# Fitting a nanobody to a cupin type-2 domain-containing protein

The surface this nanobody covers on its target, a cupin type-2 domain-containing protein, brings together helical residues near the N-terminus, a stretch of strand and the C-terminal loop. It offers a mixture of hydrophobic, polar and charged groups.

Target sequence: MRDFPEFMKSSLNRISSKEQNTKDIEGYFYNGADGSQMAFWTCHSDRISKKHTHEFVEYMVCVSGQYTVIMNDKEYVLNPGDEILIPKGTEQWGKCIAGTRTIHAFGGKRIHGESES

Starting binder sequence: QVQLVESGGGVVQPGRSLRLSCAASGFTLSYANTGWYRQAPGKQRELVARILGIGGDSNYADSVKGRFTISRDNSKNTMYLQMNSLKPEDTAVYYCAAVNFPPGRTLKDYWGQGTQVTVSS

In silico complex, binder last:
Amino acid sequence: MRDFPEFMKSSLNRISSKEQNTKDIEGYFYNGADGSQMAFWTCHSDRISKKHTHEFVEYMVCVSGQYTVIMNDKEYVLNPGDEILIPKGTEQWGKCIAGTRTIHAFGGKRIHGESES
Amino acid sequence: QVQLVESGGGVVQPGRSLRLSCAASGFTLSYANTGWYRQAPGKQRELVARILGIGGDSNYADSVKGRFTISRDNSKNTMYLQMNSLKPEDTAVYYCAAVNFPPGRTLKDYWGQGTQVTVSS
Repeated sequence: MRDFPEFMKSSLNRISSKEQNTKDIEGYFYNGADGSQMAFWTCHSDRISKKHTHEFVEYMVCVSGQYTVIMNDKEYVLNPGDEILIPKGTEQWGKCIAGTRTIHAFGGKRIHGESES
Repeated sequence: QVQLVESGGGVVQPGRSLRLSCAASGFTLSYANTGWYRQAPGKQRELVARILGIGGDSNYADSVKGRFTISRDNSKNTMYLQMNSLKPEDTAVYYCAAVNFPPGRTLKDYWGQGTQVTVSS
């Protein structure tokens, strides 16, 4: 998959938090009826994420480039086709090279707006 | 079948308010990300506001932030756009839209027919 299919690039699904609505990162997400979410990211430049913890399980697949997950004082390098399960409550952060694309499955709400209505 | 029907457009003076409604059928609004777009003559359609399916978080275009409020009434399966302090540059056709996964179908954008909002003195 070289790029997001056009139907996936809906502005309604654009990840738009201040830290992730820049020319350096592009992402789209979809909601499951059970409160889960699926997200697709492309890092357009080398990037380091902030440390964070989720109250749900995360499963991640690297599609292109290279994504490194840091958790439990270990580095896990994901090349295309590699996958990782990140348990609930695990402090993590990551880094990727430009052109890295990943798909994430979250067991809960990861993507938020500016305010709840 | 998924349908979105807008109402509430009209002609108003600058500084006045309008409330747009979008009644949805064929899917549950709270399961989808939905929102309002607008298109002024000669311009590209732009996202004005969206409300997320899960949790009801919202986002706004900078040009309307602080003046417009998007909301949803799940009991009526209806989304709203409250437009306050209207300006001539808000003149446009306003469309409600949703991204939905109909059973047995691919992800698809759905659009209403649009409602005209005209702000002029």

All structures and binding outcomes here are computational estimates, and none has been measured. Each trial makes one mutation in the incumbent, the best binder so far. Residues are numbered sequentially along each chain, not by an antibody scheme.

## Trial 1: G56Y

Q: Does G56Y render the binder less effective at binding the target?

A: Yes, it is predicted to be less effective. A large aromatic ring replaces glycine in CDR2, the second of the binder's three recognition loops. Neither the start nor this variant can be placed confidently on the target, so contacts cannot explain the result.

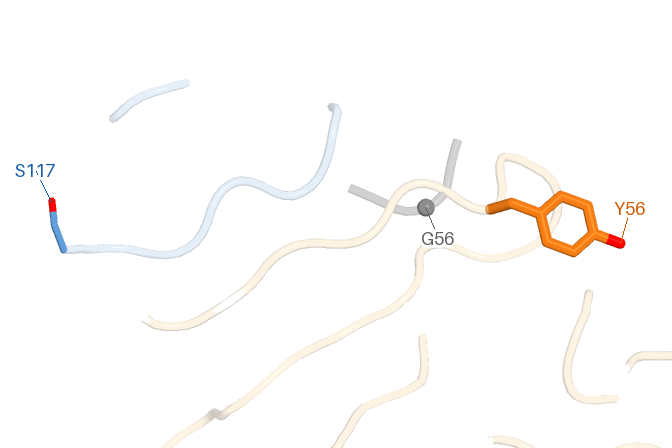
G56Y near target S117, with the old side chain in gray, the new one in orange and target residues in blue. These views use one predicted model apiece and draw its polar contacts as dashes; the text counts only contacts that most of the models share.

## Trial 2: D57Y

Q: Does D57Y improve binding to the target?

A: No, it makes predicted binding worse. This CDR2 position trades a compact negative charge for a bulky neutral ring. Either charge or size could matter, but the binder's placement is too uncertain to tell.

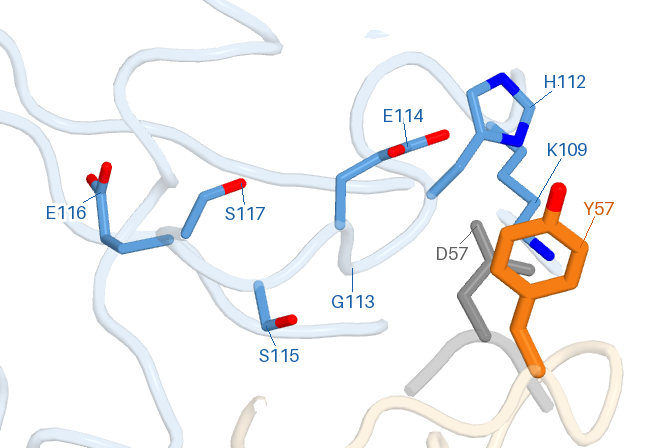
D57Y with target K109 and H112 through S117.

## Trial 3: N59Y

Q: Does the N59Y variant outperform the incumbent at binding?

A: No, it is predicted to underperform. Tyrosine can still form hydrogen bonds from this CDR2 position, but it needs more room than asparagine. Without a dependable pose, crowding is only a guess.

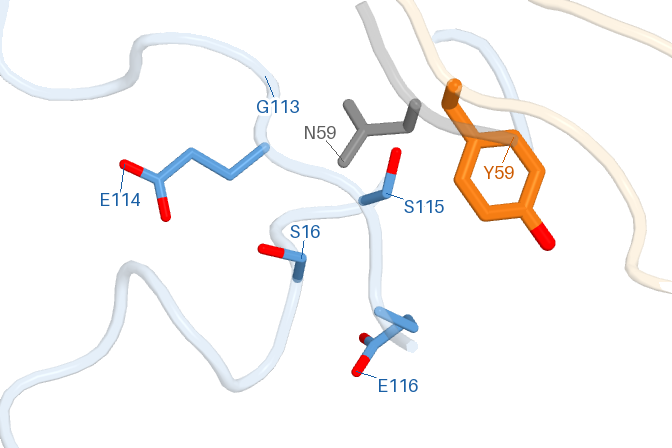
N59Y with target S16 and G113 through E116.

## Trial 4: G56E

Q: Would the G56E variant outcompete the incumbent for the target?

A: No, it would be expected to lose. Its contacts are uncertain, but since glutamate and tyrosine both fare worse here, CDR2 may need the small size or backbone freedom of glycine.

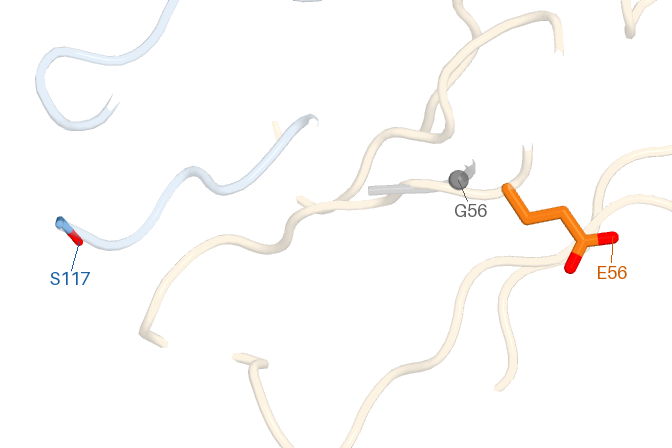
G56E near target S117.

## Trial 5: G55A

Q: Does G55A make the binder less effective against the target?

A: Yes, its modelled binding is poorer. Alanine adds just a methyl group to CDR2, narrowing the shapes its backbone can adopt. No trustworthy placement shows whether that is the cause.

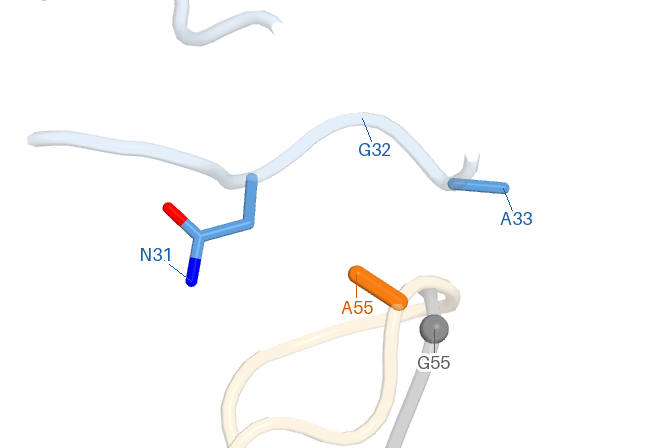
G55A with target N31, G32 and A33, the old binder laid onto the new pose.

## Trial 6: S58N

Q: Does S58N improve binding to the target?

A: No, computed binding worsens. A small hydroxyl in CDR2 gives way to a larger amide, so the position stays polar. The interface remains unresolved and offers no explanation.

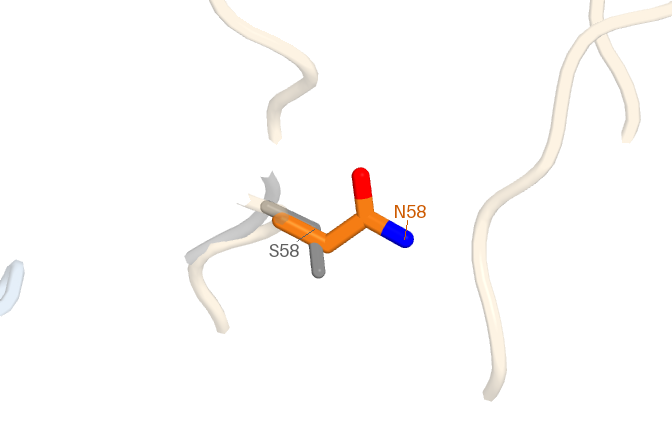
S58N, the old binder laid onto the new pose, with no target residue near enough to draw.

## Trial 7: G53D

Q: Does the G53D variant outperform the incumbent at binding?

A: No, it underperforms in the prediction. Aspartate brings negative charge to CDR2 and is less flexible than glycine. With the docking still in doubt, these effects cannot be separated.

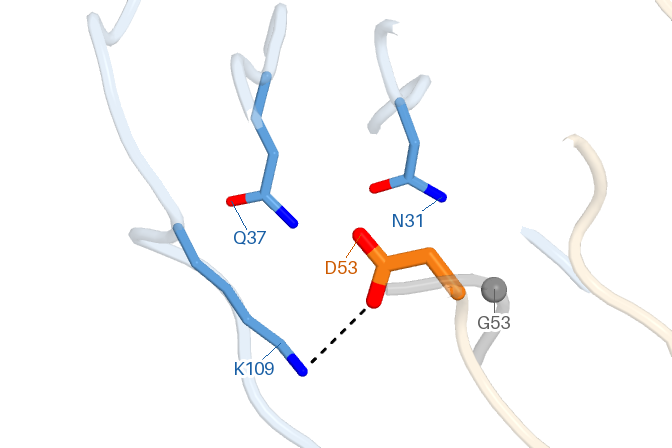
G53D with target N31, Q37 and K109.

## Trial 8: R50E

Q: Would the R50E variant outcompete the incumbent for the target?

A: No, the prediction suggests it would lose, and the start remains the incumbent. The mutation reverses a CDR2 charge and replaces a long hydrogen-bond donor with a shorter acceptor. Neither version has reliable contacts to compare.

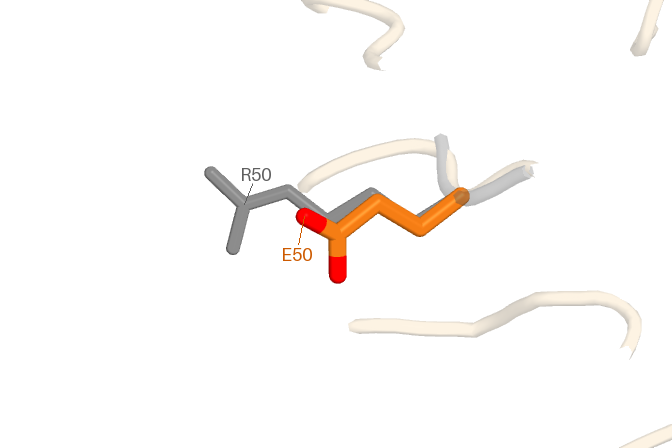
R50E, the old binder laid onto the new pose, with no target residue within drawing range.

## Trial 9: G55S

Q: Does G55S render the binder less effective at binding the target?

A: No, it is predicted to be more effective, and G55S is carried forward. The binder now takes a credible pose, with S55 in CDR2 resting against target K109. Because alanine fares worse at this position, the benefit plausibly comes from serine's polar hydroxyl rather than from simply replacing glycine, although no specific hydrogen bond to the target appears.

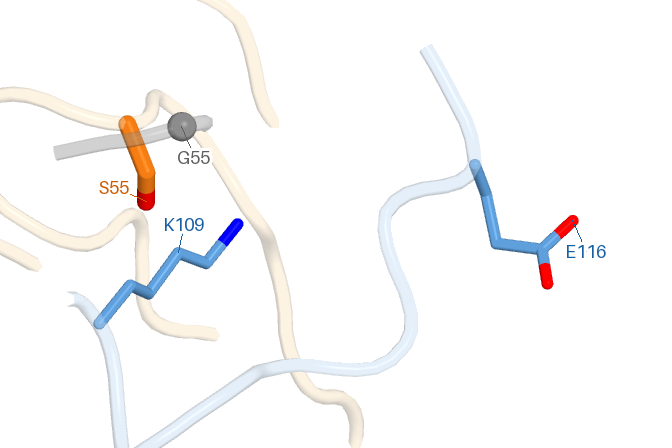
G55S with target K109 and E116.

## Trial 10: N33H

Q: Does N33H improve binding to the target?

A: No, it makes predicted binding far worse. In the incumbent, N33 of CDR1 lies against target L12 and hydrogen-bonds to its backbone, as well as to target N13 and N31. With histidine, the binder no longer has a well-defined placement. The larger ring probably cannot reproduce the donor and acceptor geometry of the amide.

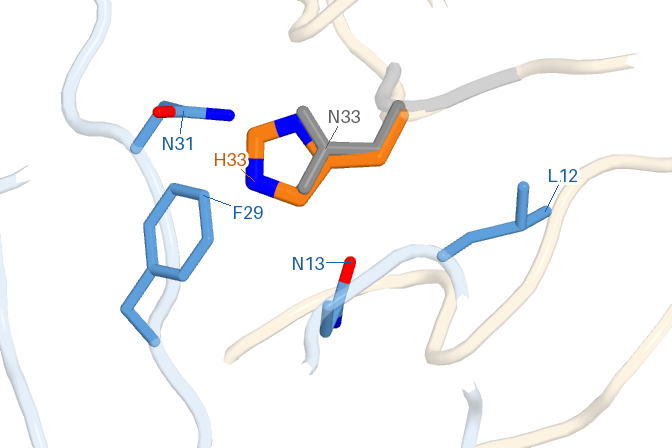
N33H with target L12, N13, F29 and N31, the variant laid onto the earlier design's pose.

## Trial 11: D57S

Q: Does the D57S variant outperform the incumbent at binding?

A: No, it is predicted to underperform by a wide margin. Binder D57 forms a salt bridge with target K109, hydrogen-bonds to the backbone of target G113, and touches G113 and S115. Serine is shorter and uncharged, and the pose becomes uncertain. This suggests that the carboxylate helps anchor CDR2 to the target's C-terminal loop.

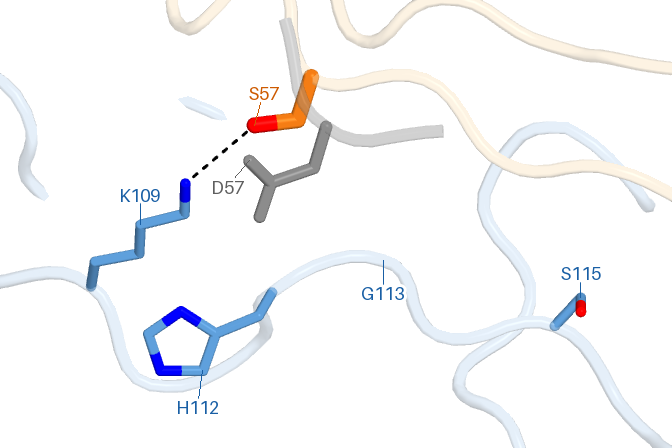
D57S with target K109, H112, G113 and S115.

## Trial 12: T34S

Q: Would the T34S variant outcompete the incumbent for the target?

A: Yes, it would be expected to, and T34S joins G55S in the incumbent. This CDR1 residue only grazes target L12, before and after. The gains are nearby: binder Y31 now meets target A33, and binder N33 meets target F29. Removing threonine's methyl group may let the loop settle closer to the target.

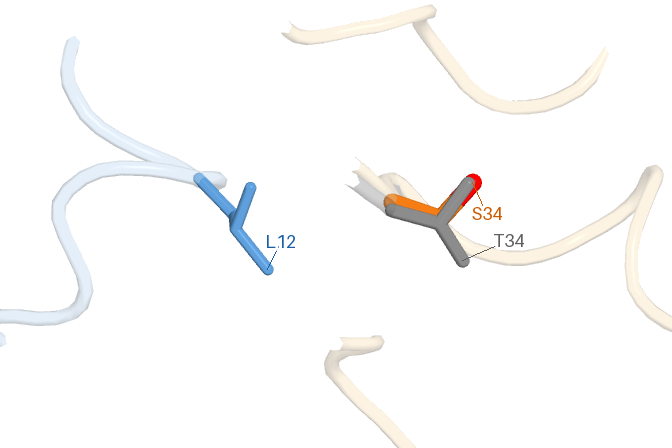
T34S near target L12.

## Trial 13: T106P

Q: Does T106P leave the binder less effective at binding the target?

A: No, it is predicted to be about equally effective, and the incumbent stays. T106 in CDR3 leans on target F7, whereas proline makes no lasting contact with the target. Meanwhile, binder I54 gains a contact with target N31. The changes may offset each other, or neither may matter much.

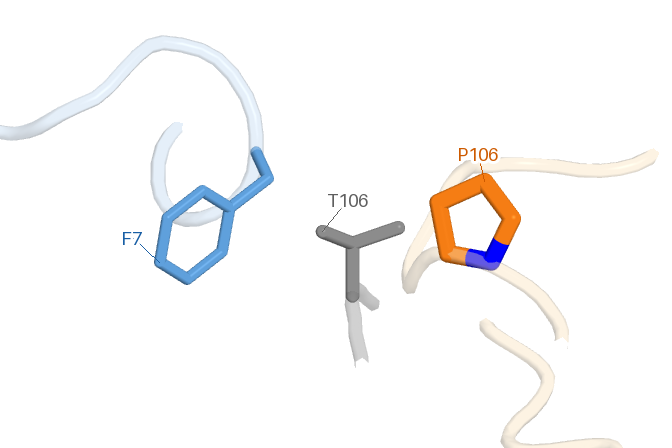
T106P near target F7.

## Trial 14: N100A

Q: Does N100A improve binding to the target?

A: Yes, predicted binding improves, and N100A is kept. Neither asparagine nor alanine consistently touches the target from this CDR3 position. Elsewhere, binder N33 gains packing against target N13, while binder T106 loses its contact with target F7. The smaller side chain may help indirectly through loop shape, but the contacts do not settle the reason.

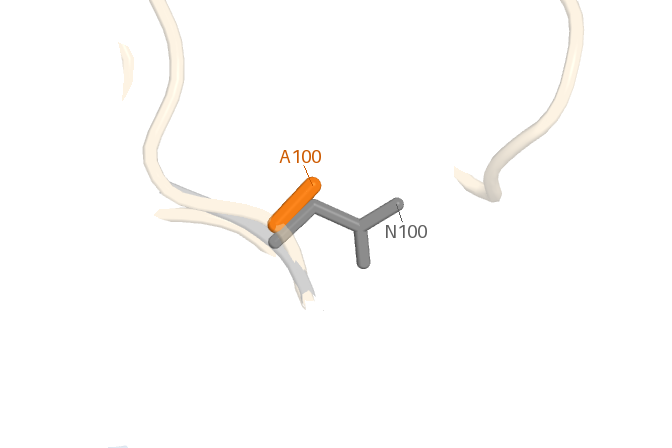
N100A, with no target residue close enough to be shown.

## Trial 15: N33H

Q: With T34S and N100A in place, does the N33H variant outperform the incumbent at binding?

A: No, its predicted binding again falls far short. Binder N33 now nestles against target L12, N13 and F29 while keeping its hydrogen bonds to the L12 backbone, N13 and N31. Histidine once more leaves the pose in doubt. The same result in both backgrounds supports the inference that this site needs a compact amide.

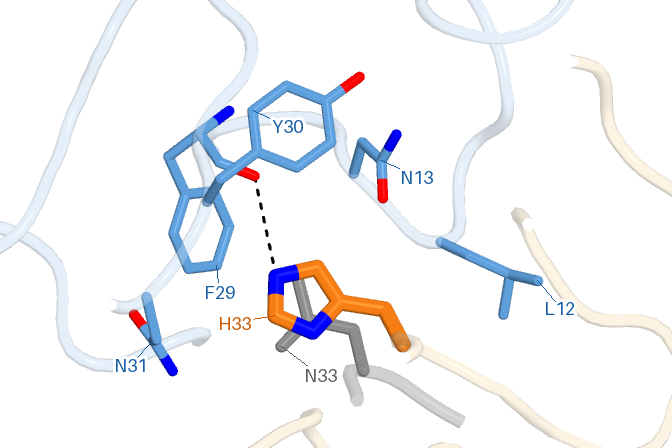
N33H with target L12, N13, F29, Y30 and N31.

## Trial 16: D57T

Q: Would the D57T variant outcompete the incumbent for the target?

A: No, it would be expected to lose heavily. Binder D57 pairs with target K109, hydrogen-bonds to the backbones of target G113 and S117, and touches G113 and E116. Threonine retains only the packing against G113.

Neighboring contacts shift too. Binder I54 leaves target G32, binder S55 leaves target K109, and binder S58 loses its backbone hydrogen bond with target E114. New hydrogen bonds from binder N59 to target S115 and the G113 backbone apparently do not compensate. With tyrosine, serine and threonine all faring worse, aspartate's charge seems worth keeping despite the like charge of target E116 nearby.

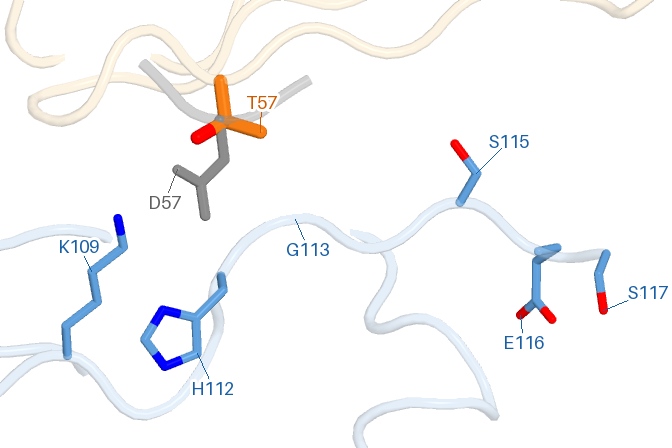
D57T with target K109, H112, G113 and S115 through S117.

## The best design

The best design in the series carries T34S, G55S and N100A. It ranks far above the start in predicted binding, and its interface is modelled with moderate confidence.

Best binder sequence: QVQLVESGGGVVQPGRSLRLSCAASGFTLSYANSGWYRQAPGKQRELVARILGISGDSNYADSVKGRFTISRDNSKNTMYLQMNSLKPEDTAVYYCAAVAFPPGRTLKDYWGQGTQVTVSS

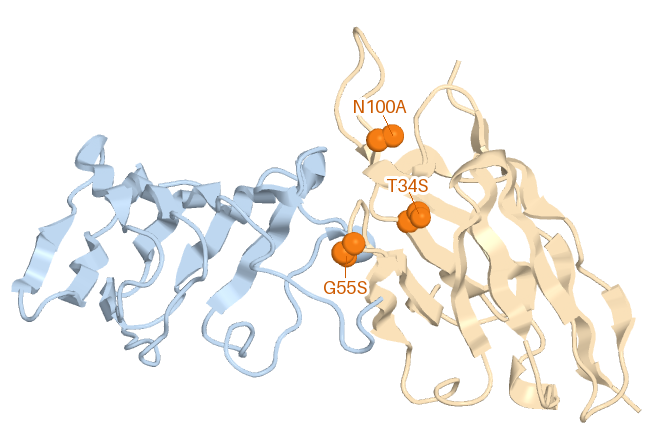
The whole complex, with the target in pale blue, the binder in pale orange and the side chains changed by T34S, G55S and N100A as orange spheres.

## What this target wants from a binder

The predictions favor two polar anchors. One is asparagine at binder position 33, fitted among target L12, N13, F29 and N31. The other is aspartate at 57, holding target K109 and the backbone of the C-terminal loop.

Other polar contacts support them. Binder R50 hydrogen-bonds to the backbones of target L12 and R14, and binder S58 pairs backbone to backbone with target E114 and S115. Binder K65 forms a salt bridge with target E114, and binder D109 hydrogen-bonds to target S10.

Aromatic and aliphatic side chains supply the surrounding packing, although no trial tests them. Binder Y37, L47 and V99 cover the target's helical S11 to N13. Binder Y31 and I54 cover target N31 to A33, while binder L52 meets target F29 and H112, and binder L107 meets target F7 and Y30.

Within the binder's loops, the predictions favor particular small residues: serine at 34 and 55, alanine at 100 and, on less certain structural evidence, glycine at 53 and 56. They disfavor reversing the charge at 50 and the larger replacements tried at 58 and 59. Above all, they argue against histidine at 33 and against giving up the carboxylate at 57.